# Side-chain chemistry at an antibody interface with sporulation initiation phosphotransferase F

This site on bacterial sporulation initiation phosphotransferase F mixes nonpolar helical surface with charged and polar groups. An antibody Fv must cover the former without stripping water from the latter and leaving them unpaired. All structures and binding effects described here are computed, and none is measured.

Target: MADKKVLIVDDEENIRLLYKDAFEEDGYKVAISDGSEPILEVLDRESPDVVVLDIRLNQKLTGLDLLQDIRTTNSTLPVILSTAYDSFQHDMKSIAADCYVVKSVDLTELKAKVASFFE

Starting Fv: VH: QVQLVQSGAEVKKPGSSVKVSCKASGYTGTSMFISWVRQAPGQGLEYLGIIWVFFGKANYNEKFKGRVTITADKSTSTAYMELSSLRSEDTAVYYCARVPLFASSDENGIYVWGQGTMVTVSS VL: DVVMTQSPLSLPVTLGQPASISCRSSQSLVDSDGYNYLYWFQQRPGQSPRRLIYEASNLDSGVPDRFSGSGSGTDFTLKISRVEAEDVGVYYCMQLYTLPQTFGQGTKLEIK

Backbone model:
Amino acid sequence: MADKKVLIVDDEENIRLLYKDAFEEDGYKVAISDGSEPILEVLDRESPDVVVLDIRLNQKLTGLDLLQDIRTTNSTLPVILSTAYDSFQHDMKSIAADCYVVKSVDLTELKAKVASFFE
Amino acid sequence: QVQLVQSGAEVKKPGSSVKVSCKASGYTGTSMFISWVRQAPGQGLEYLGIIWVFFGKANYNEKFKGRVTITADKSTSTAYMELSSLRSEDTAVYYCARVPLFASSDENGIYVWGQGTMVTVSS
Amino acid sequence: DVVMTQSPLSLPVTLGQPASISCRSSQSLVDSDGYNYLYWFQQRPGQSPRRLIYEASNLDSGVPDRFSGSGSGTDFTLKISRVEAEDVGVYYCMQLYTLPQTFGQGTKLEIK
């Protein structure tokens, strides 16, 4: 996927590295964040074409808080919510948005969802 | 420091509607999900629905489908619950509550209840 | 819907003695990361509910350490090691594993 940039926001280093390697192997440019920097500063610096955003980041912030911040300034940037909360999909589907994926070491669904924004 | 303040008590006739407000204060940078729960006199707690205030998207208990409407005004951090076609069995205290996505003991993970709004339905 | 069953529904206790309340869910409340979406609330007479325990076993801020929660999956317990006068009220378990939110029937704790 030439010249498309994916931003990975996840507080777990092993997940960030796994996803970075996998998306770079598919030809994406990849930026990473552990969620500790203000998200709008990260977006200004990295200018990603899609954000993969972990819902459970740390005790202070959730990915839903960051999604709200992003949406105050950018209503069109694709954001994929990544969650280990597999039963919450029903609730998230009816409330949060149509853009979420259950976090897994199997990246098939996530990669398909990311690619879908560039077709 | 998060507080939910609800509108005052109401007395209603059968067949009418009631709209209860729930204003949140003390929030900084956290997602706001407001659920509505009622408690009839001497009874337990019953879920009505939940709303994500920022996006205005709601989910409803199927038991109340068609009678309950939950809305929000994100500019004032206020949620509203409207119950229509009131019956005497709808007499209850109606609570709003802030529901964290992930619980913790810090400000972002607390579960906070409003003071409750008594709705009395009598002929 | 997930059915939450509490036992006992009425719990008279002598001051200073222990109390134990059981909560059972009709399905597992644990997610793939091991988190239990089971919560305990206290409702004192004339007041709104207050959270005591989150995620089955974690004490909320300001809750005395004589309260404890345990269990996982479908079977959960709230314990009070030594009941005090201010512990009078109704105790509810609640799940938020899936919507609709569902509550146990409540356990009324009274001092004999």
């Amino acid at each position: 996927m030439a010249d498309k940039k994916v931003l990975i926001v996840d507080d777990e280093e092993n997940i960030r590295l796994l996803y970075k390697d996998a998306f770079e192997e598919d030809g994406y440019k990849v930026a990473i964040s552990d969620g500790s920097e203000p998200i709008l500063e990260v977006l200004d610096r990295e200018s990603p074409d899609v954000v993969v955003l972990d819902i459970r980041l740390n005790q202070k912030l959730t990915g839903l808080d960051l999604l709200q911040d992003i949406r105050t300034t950018n209503s069109t940037l694709p954001v994929i919510l990544s969650t280990a909360y597999d039963s919450f999909q029903h609730d998230m589907k009816s409330i949060a948005a149509d853009c979420y994926v259950v976090k897994s070491v199997d990246l098939t669904e996530l990669k398909a969802k990311v690619a879908s924004f560039f077709e | 420091q998060v507080q939910l303040v609800q509108s005052g008590a109401e007395v209603k006739k059968p067949g009418s509607s009631v709209k209860v407000s729930c204003k949140a204060s003390g929030y900084t940078g956290t997602s706001m999900f407001i659920s509505w729960v009622r408690q009839a006199p001497g009874q337990g707690l019953e879920y009505l629905g939940i709303i994500w205030v920022f996006f205005g998207k709601a989910n409803y208990n199927e038991k109340f489908k068609g009678r309950v409407t939950i809305t929000a005004d994100k500019s004032t951090s206020t949620a509203y619950m409207e119950l229509s076609s009131l019956r005497s069995e709808d007499t209850a205290v109606y609570y709003c509550a802030r529901v964290p996505l992930f619980a913790s003991s810090d400000e972002n993970g607390i579960y906070v209840w409003g003071q409750g709004t008594m709705v009395t339905v009598s002929s | 819907d997930v059915v939450m069953t509490q036992s006992p529904l009425s719990l008279p206790v002598t001051l200073g003695q222990p109390a134990s309340i059981s909560c059972r869910s009709s399905q597992s409340l644990v997610d793939s990361d091991g988190y239990n979406y089971l919560y305990w609330f206290q409702q004192r007479p004339g007041q709104s509910p207050r959270r005591l325990i989150y995620e089955a076993s974690n004490l909320d801020s300001g809750v005395p350490d004589r309260f404890s929660g345990s269990g996982s999956g479908t079977d959960f317990t709230l314990k009070i090691s030594r009941v005090e006068a201010e512990d009078v009220g109704v105790y509810y378990c609640m799940q938020l594993y899936t919507l609709p939110q569902t509550f146990g029937q409540g356990t009324k704790l009274e001092i004999k």

Numbering is sequential along each chain. Each candidate is built on, and compared with, the best design so far, called the baseline.

## Contacts with polar side chains and backbone

Heavy-chain F54L replaces a ring resting against target Q68. Relative to the baseline, it lowers predicted affinity. No reliable pose emerges, but leucine may cover the glutamine less well than a flat aromatic face does.

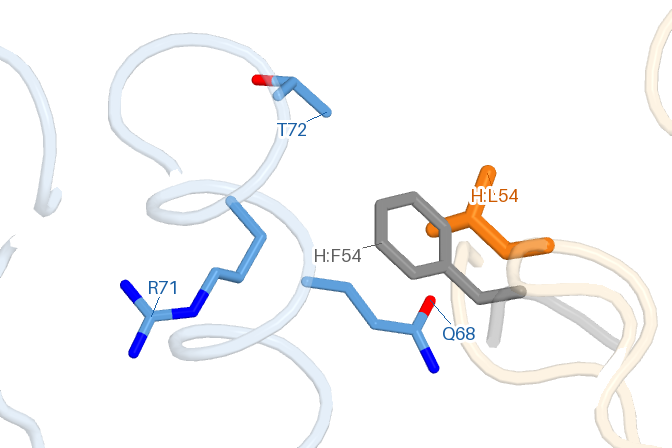
Heavy-chain F54L beside target Q68, R71 and T72, with the old side chain gray, the new one orange and target residues blue. Only one of the repeated predictions is pictured each time, with dashes for its possible hydrogen bonds; the text goes by what most predictions agree on, which may be fewer bonds.

Light-chain Y35Q alters a tyrosine lying against target R56. Should this change be made, recognition is expected to deteriorate. The new contacts are uncertain, though an amide plausibly substitutes poorly for a ring alongside arginine's planar, charged end.

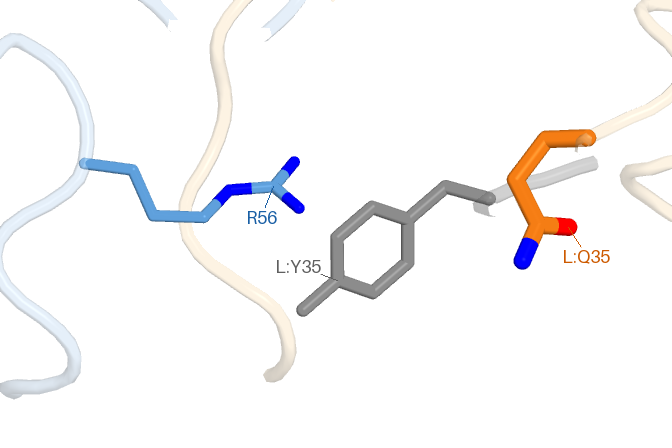
Light-chain Y35Q beside target R56.

The next candidate combines heavy-chain N108D with light-chain L96Q. The asparagine touches target K60 and hydrogen-bonds to its backbone, while the leucine's backbone bonds to target Y85. The pair merits attention because it impairs modelled binding. Without a dependable structure or separate variants, neither change can be blamed.

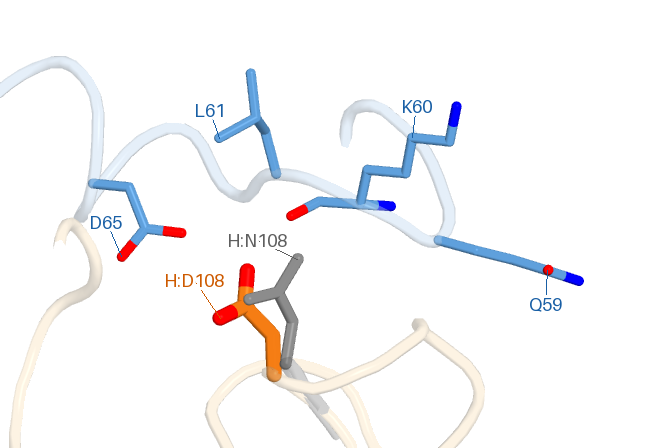
Heavy-chain N108D, laid onto the earlier pose, near target Q59, K60, L61 and D65.

Light-chain D33E lengthens an acidic side chain that only grazes target A84. Introducing it raises predicted affinity, and it joins the baseline. The glutamate now packs against A84, suggesting that the extra reach helps. Elsewhere, heavy-chain F33 gains contact with target M92, while heavy-chain L101 leaves target I55 and light-chain E55 loses its salt bridge to target R56.

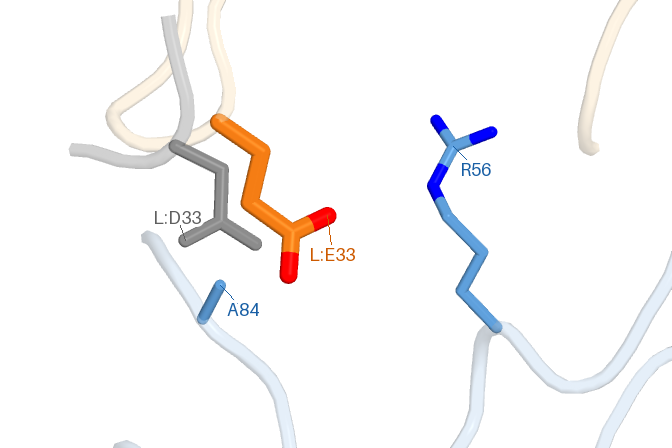
Light-chain D33E beside target R56 and A84.

## The heavy-chain loops and CDR-L3

Heavy-chain G29F puts a ring where glycine makes no steady target contact. Against the baseline, computed affinity falls sharply, and the complex cannot be placed with confidence. Existing contacts do not explain the loss.

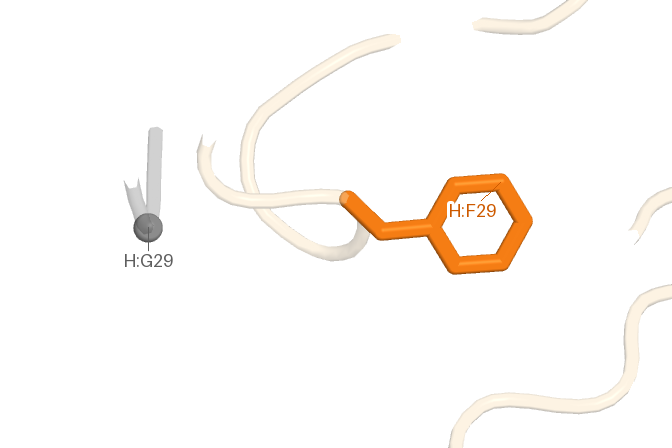
Heavy-chain G29F, laid onto the earlier pose, with no target residue close enough to draw.

Heavy-chain W52Y comes with heavy-chain N108D. The tryptophan covers target L64 and A96 and hydrogen-bonds to Q68, while the asparagine holds the backbone of target K60. Should both be made, recognition is predicted to deteriorate greatly. No trustworthy pose results. Tyrosine may fail to reproduce the indole's fit, but the aspartate, present in both unfavorable pairs, could contribute.

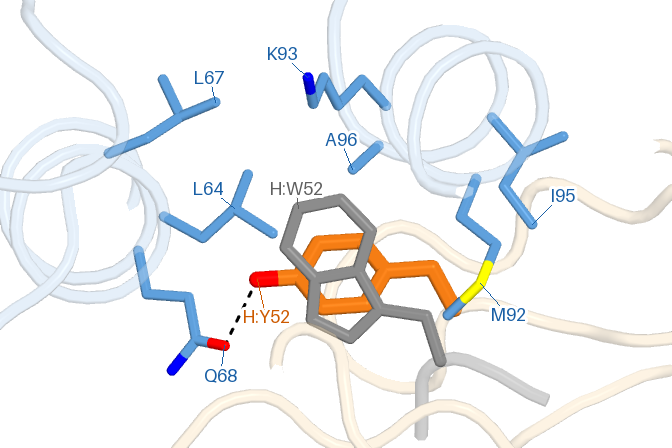
Heavy-chain W52Y among target L64, Q68, I95 and A96.

Heavy-chain S104V is paired with light-chain L96Q. The serine has no steady partner, and the leucine now rests on target F88. This pair is of interest because it improves predicted binding, and both changes are carried forward. The valine packs against target Q59 and K60, whereas the glutamine merely brushes target Y85. Heavy-chain F102 gains target L64, light-chain D31 gains target A84, and light-chain E33 forms a salt bridge with target K103. Valine covering the methylenes of long polar side chains is a plausible explanation, although its effect is not isolated.

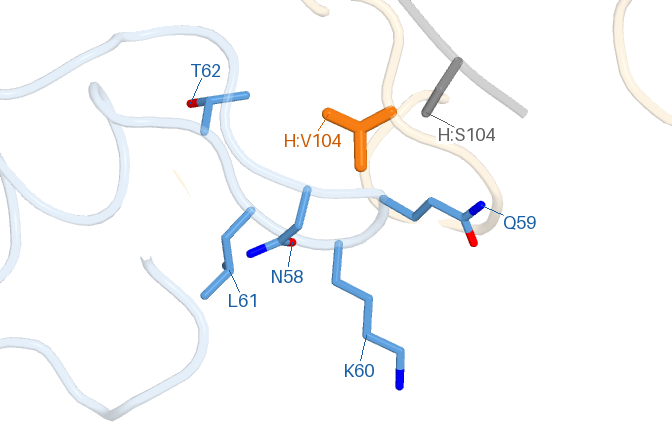
Heavy-chain S104V near target Q59 and K60, with the old binder laid onto the new pose.

Heavy-chain S31L replaces a serine that touches target D65 and hydrogen-bonds to it through both backbone and side chain. Introducing leucine greatly lowers predicted affinity. Its placement is unresolved, but it probably crowds the carboxylate while offering no replacement for the hydroxyl.

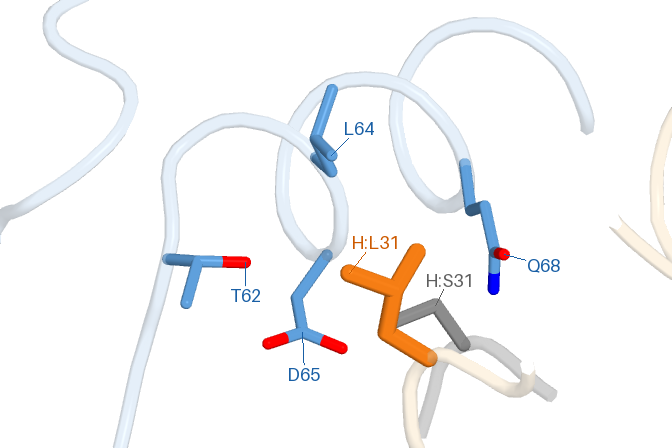
Heavy-chain S31L beside target T62, L64, D65 and Q68.

Heavy-chain W52A removes the indole, which now spans target L64, M92, I95 and A96 and bonds to Q68. Modelled affinity drops far below the baseline, with no convincing pose. This isolated change suggests that the tryptophan is an anchor, since a methyl group supplies neither its broad surface nor its hydrogen-bond donor.

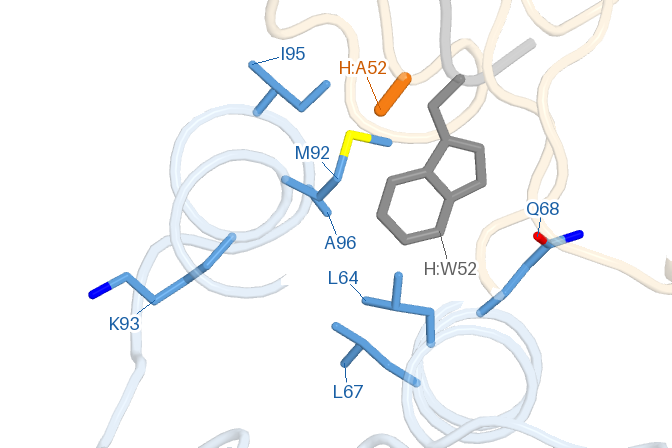
Heavy-chain W52A among target L64, Q68, M92, I95 and A96.

Heavy-chain I51W accompanies light-chain Y97S. The isoleucine has no lasting target contact; the tyrosine hydrogen-bonds to target D86 and meets S87 through packing and a backbone bond. With both made, recognition is expected to deteriorate severely. The geometry is uncertain, and either added bulk within CDR-H2 or loss of the tyrosine's contacts could be responsible.

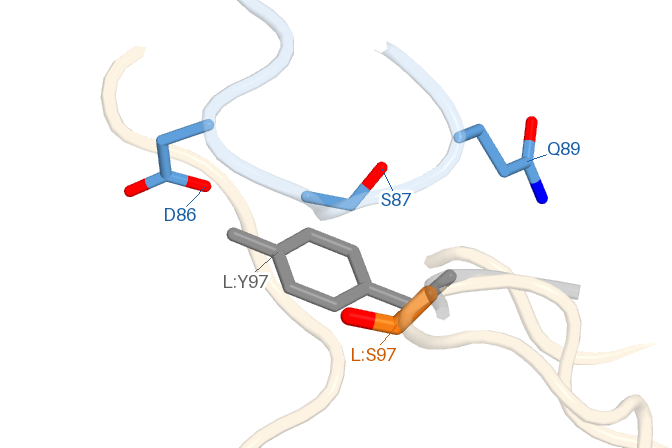
Light-chain Y97S, laid onto the earlier pose, near target D86, S87 and Q89.

## The light-chain edge and the nonpolar patch

Light-chain E33Y replaces the glutamate that touches target A84 and pairs with K103, while lying near the like-charged target E12. The change is instructive because it impairs predicted binding. Tyrosine packs against target A84 and Y85, but the salt bridge disappears, as does the hydrogen bond from light-chain Y37 to target R56. Other packing contacts are both gained and lost. The polar interactions appear to outweigh the ring's added surface.

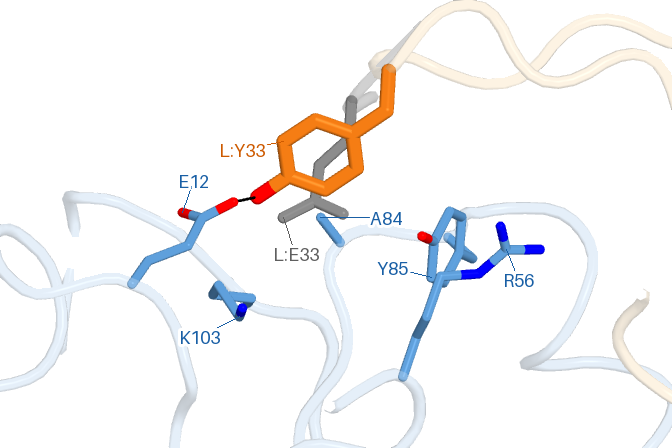
Light-chain E33Y beside target E12, A84, Y85 and K103.

Heavy-chain F33M exchanges a ring seated on target L64 and M92 for a flexible thioether. Introducing it lowers computed affinity substantially. No firm structure shows why, but this position may need a rigid, flat shape as well as hydrophobicity.

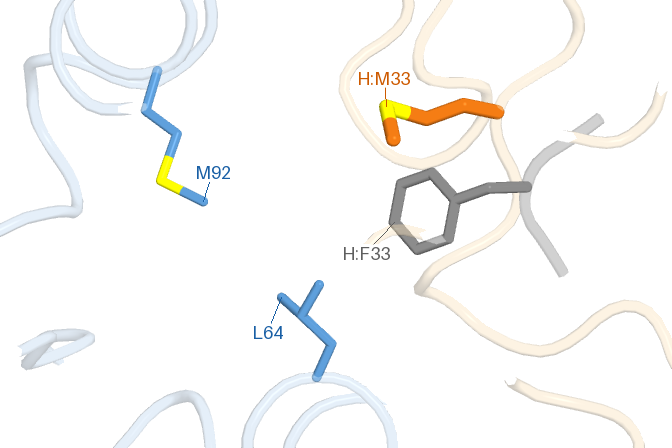
Heavy-chain F33M beside target L64 and M92.

Light-chain P100T alters a proline with no persistent target contact. Predicted affinity rises above the baseline, and the change is kept. Threonine only skims target D91, while heavy-chain E107 gains a salt bridge to target K60 and heavy-chain F33 loses target M92. Direct contact explains little, so the benefit may come from an adjustment of the loops.

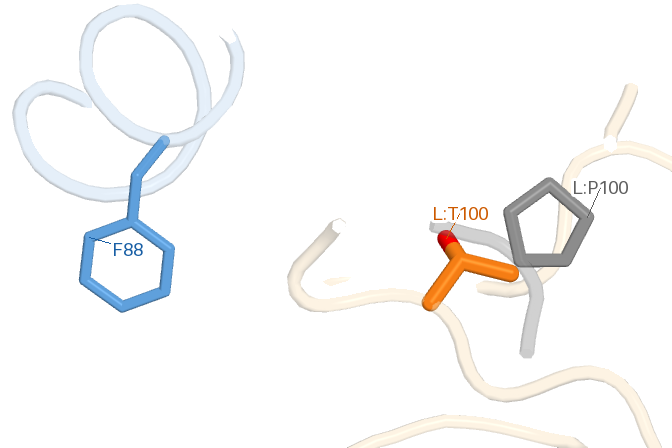
Light-chain P100T near target F88.

## Around target Q68 and R56

Heavy-chain F54W enlarges a ring now lying across target Q68, R71 and T72. Should it be made, recognition is predicted to continue about unaltered, so phenylalanine stays. Tryptophan retains target Q68 and T72 but not R71. Together with the leucine result, this suggests that an aromatic face matters more than extra size.

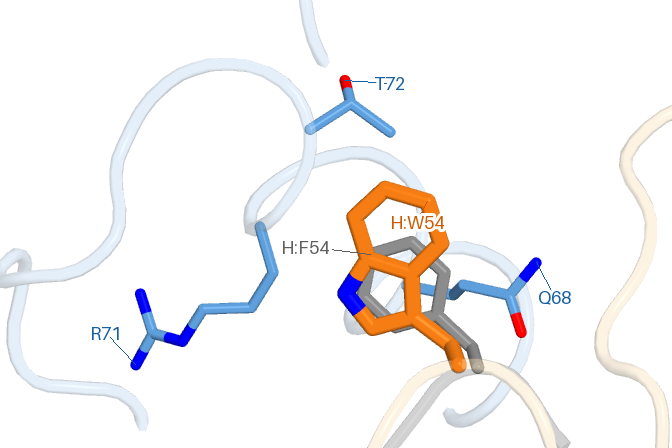
Heavy-chain F54W beside target Q68, R71 and T72.

Heavy-chain W52A is next combined with light-chain Y35E. The tryptophan contacts target L64, L67, M92, I95 and A96 and bonds to Q68, while the tyrosine flanks target R56. The combination is notable for severely impairing modelled binding, and it yields no credible pose. Losing the indole could suffice, as it does alone, leaving the glutamate's effect unknown.

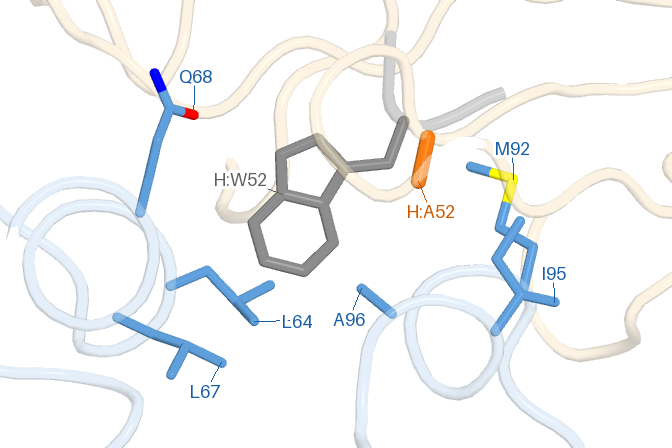
Heavy-chain W52A among target L64, L67, Q68, M92, I95 and A96.

Heavy-chain G29H replaces a glycine now in glancing contact with target Q68 and D69. Introducing it keeps predicted affinity about level, and the baseline stands. Histidine touches the same residues just as lightly; the backbone of heavy-chain T30 gains a bond to target Q68, and heavy-chain F55 loses target A96. Glycine therefore seems dispensable. Histidine's polarity may explain why it fares better than phenylalanine, although their baselines differ.

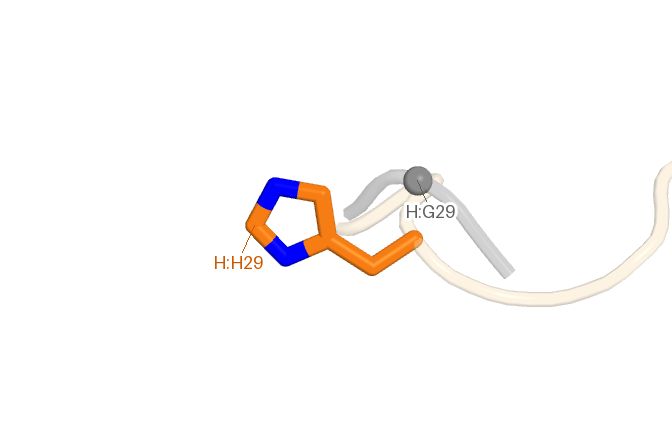
Heavy-chain G29H, with no target residue close enough to draw.

## The assembled interface

The best design overall carries heavy-chain S104V with light-chain D33E, L96Q and P100T. Its predicted binding is far better than that of the starting Fv, and its interface is modelled with moderate confidence.

Final Fv: VH: QVQLVQSGAEVKKPGSSVKVSCKASGYTGTSMFISWVRQAPGQGLEYLGIIWVFFGKANYNEKFKGRVTITADKSTSTAYMELSSLRSEDTAVYYCARVPLFAVSDENGIYVWGQGTMVTVSS VL: DVVMTQSPLSLPVTLGQPASISCRSSQSLVDSEGYNYLYWFQQRPGQSPRRLIYEASNLDSGVPDRFSGSGSGTDFTLKISRVEAEDVGVYYCMQQYTLTQTFGQGTKLEIK

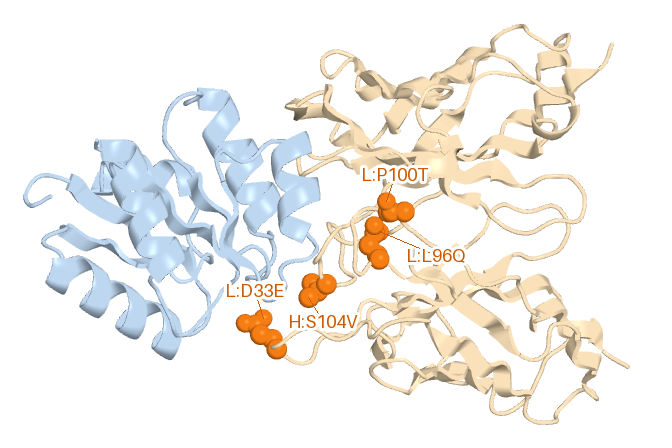
The whole final complex, with the target pale blue, the binder pale orange and side chains that differ from the start as orange spheres.

The predictions favor aromatic coverage of the target's helices: heavy-chain W52 across the patch from target L64 to A96, heavy-chain F33 against target L64, and phenylalanine or tryptophan at heavy-chain 54 over target Q68. Target D65 appears to want a small hydrogen-bond donor such as heavy-chain S31.

Along the target's loops, they favor light-chain Y35 against target R56, and glutamate over aspartate or tyrosine at light-chain 33, within reach of target A84 and K103. Threonine is preferred to proline at light-chain 100, while heavy-chain V104 and light-chain Q96 are supported only as a pair.

The predictions argue against removing these aromatic rings, placing leucine at heavy-chain 31, or placing phenylalanine at heavy-chain 29. Heavy-chain N108D, W52Y and I51W and light-chain Y97S and Y35E also warrant caution, although each appears only in combination.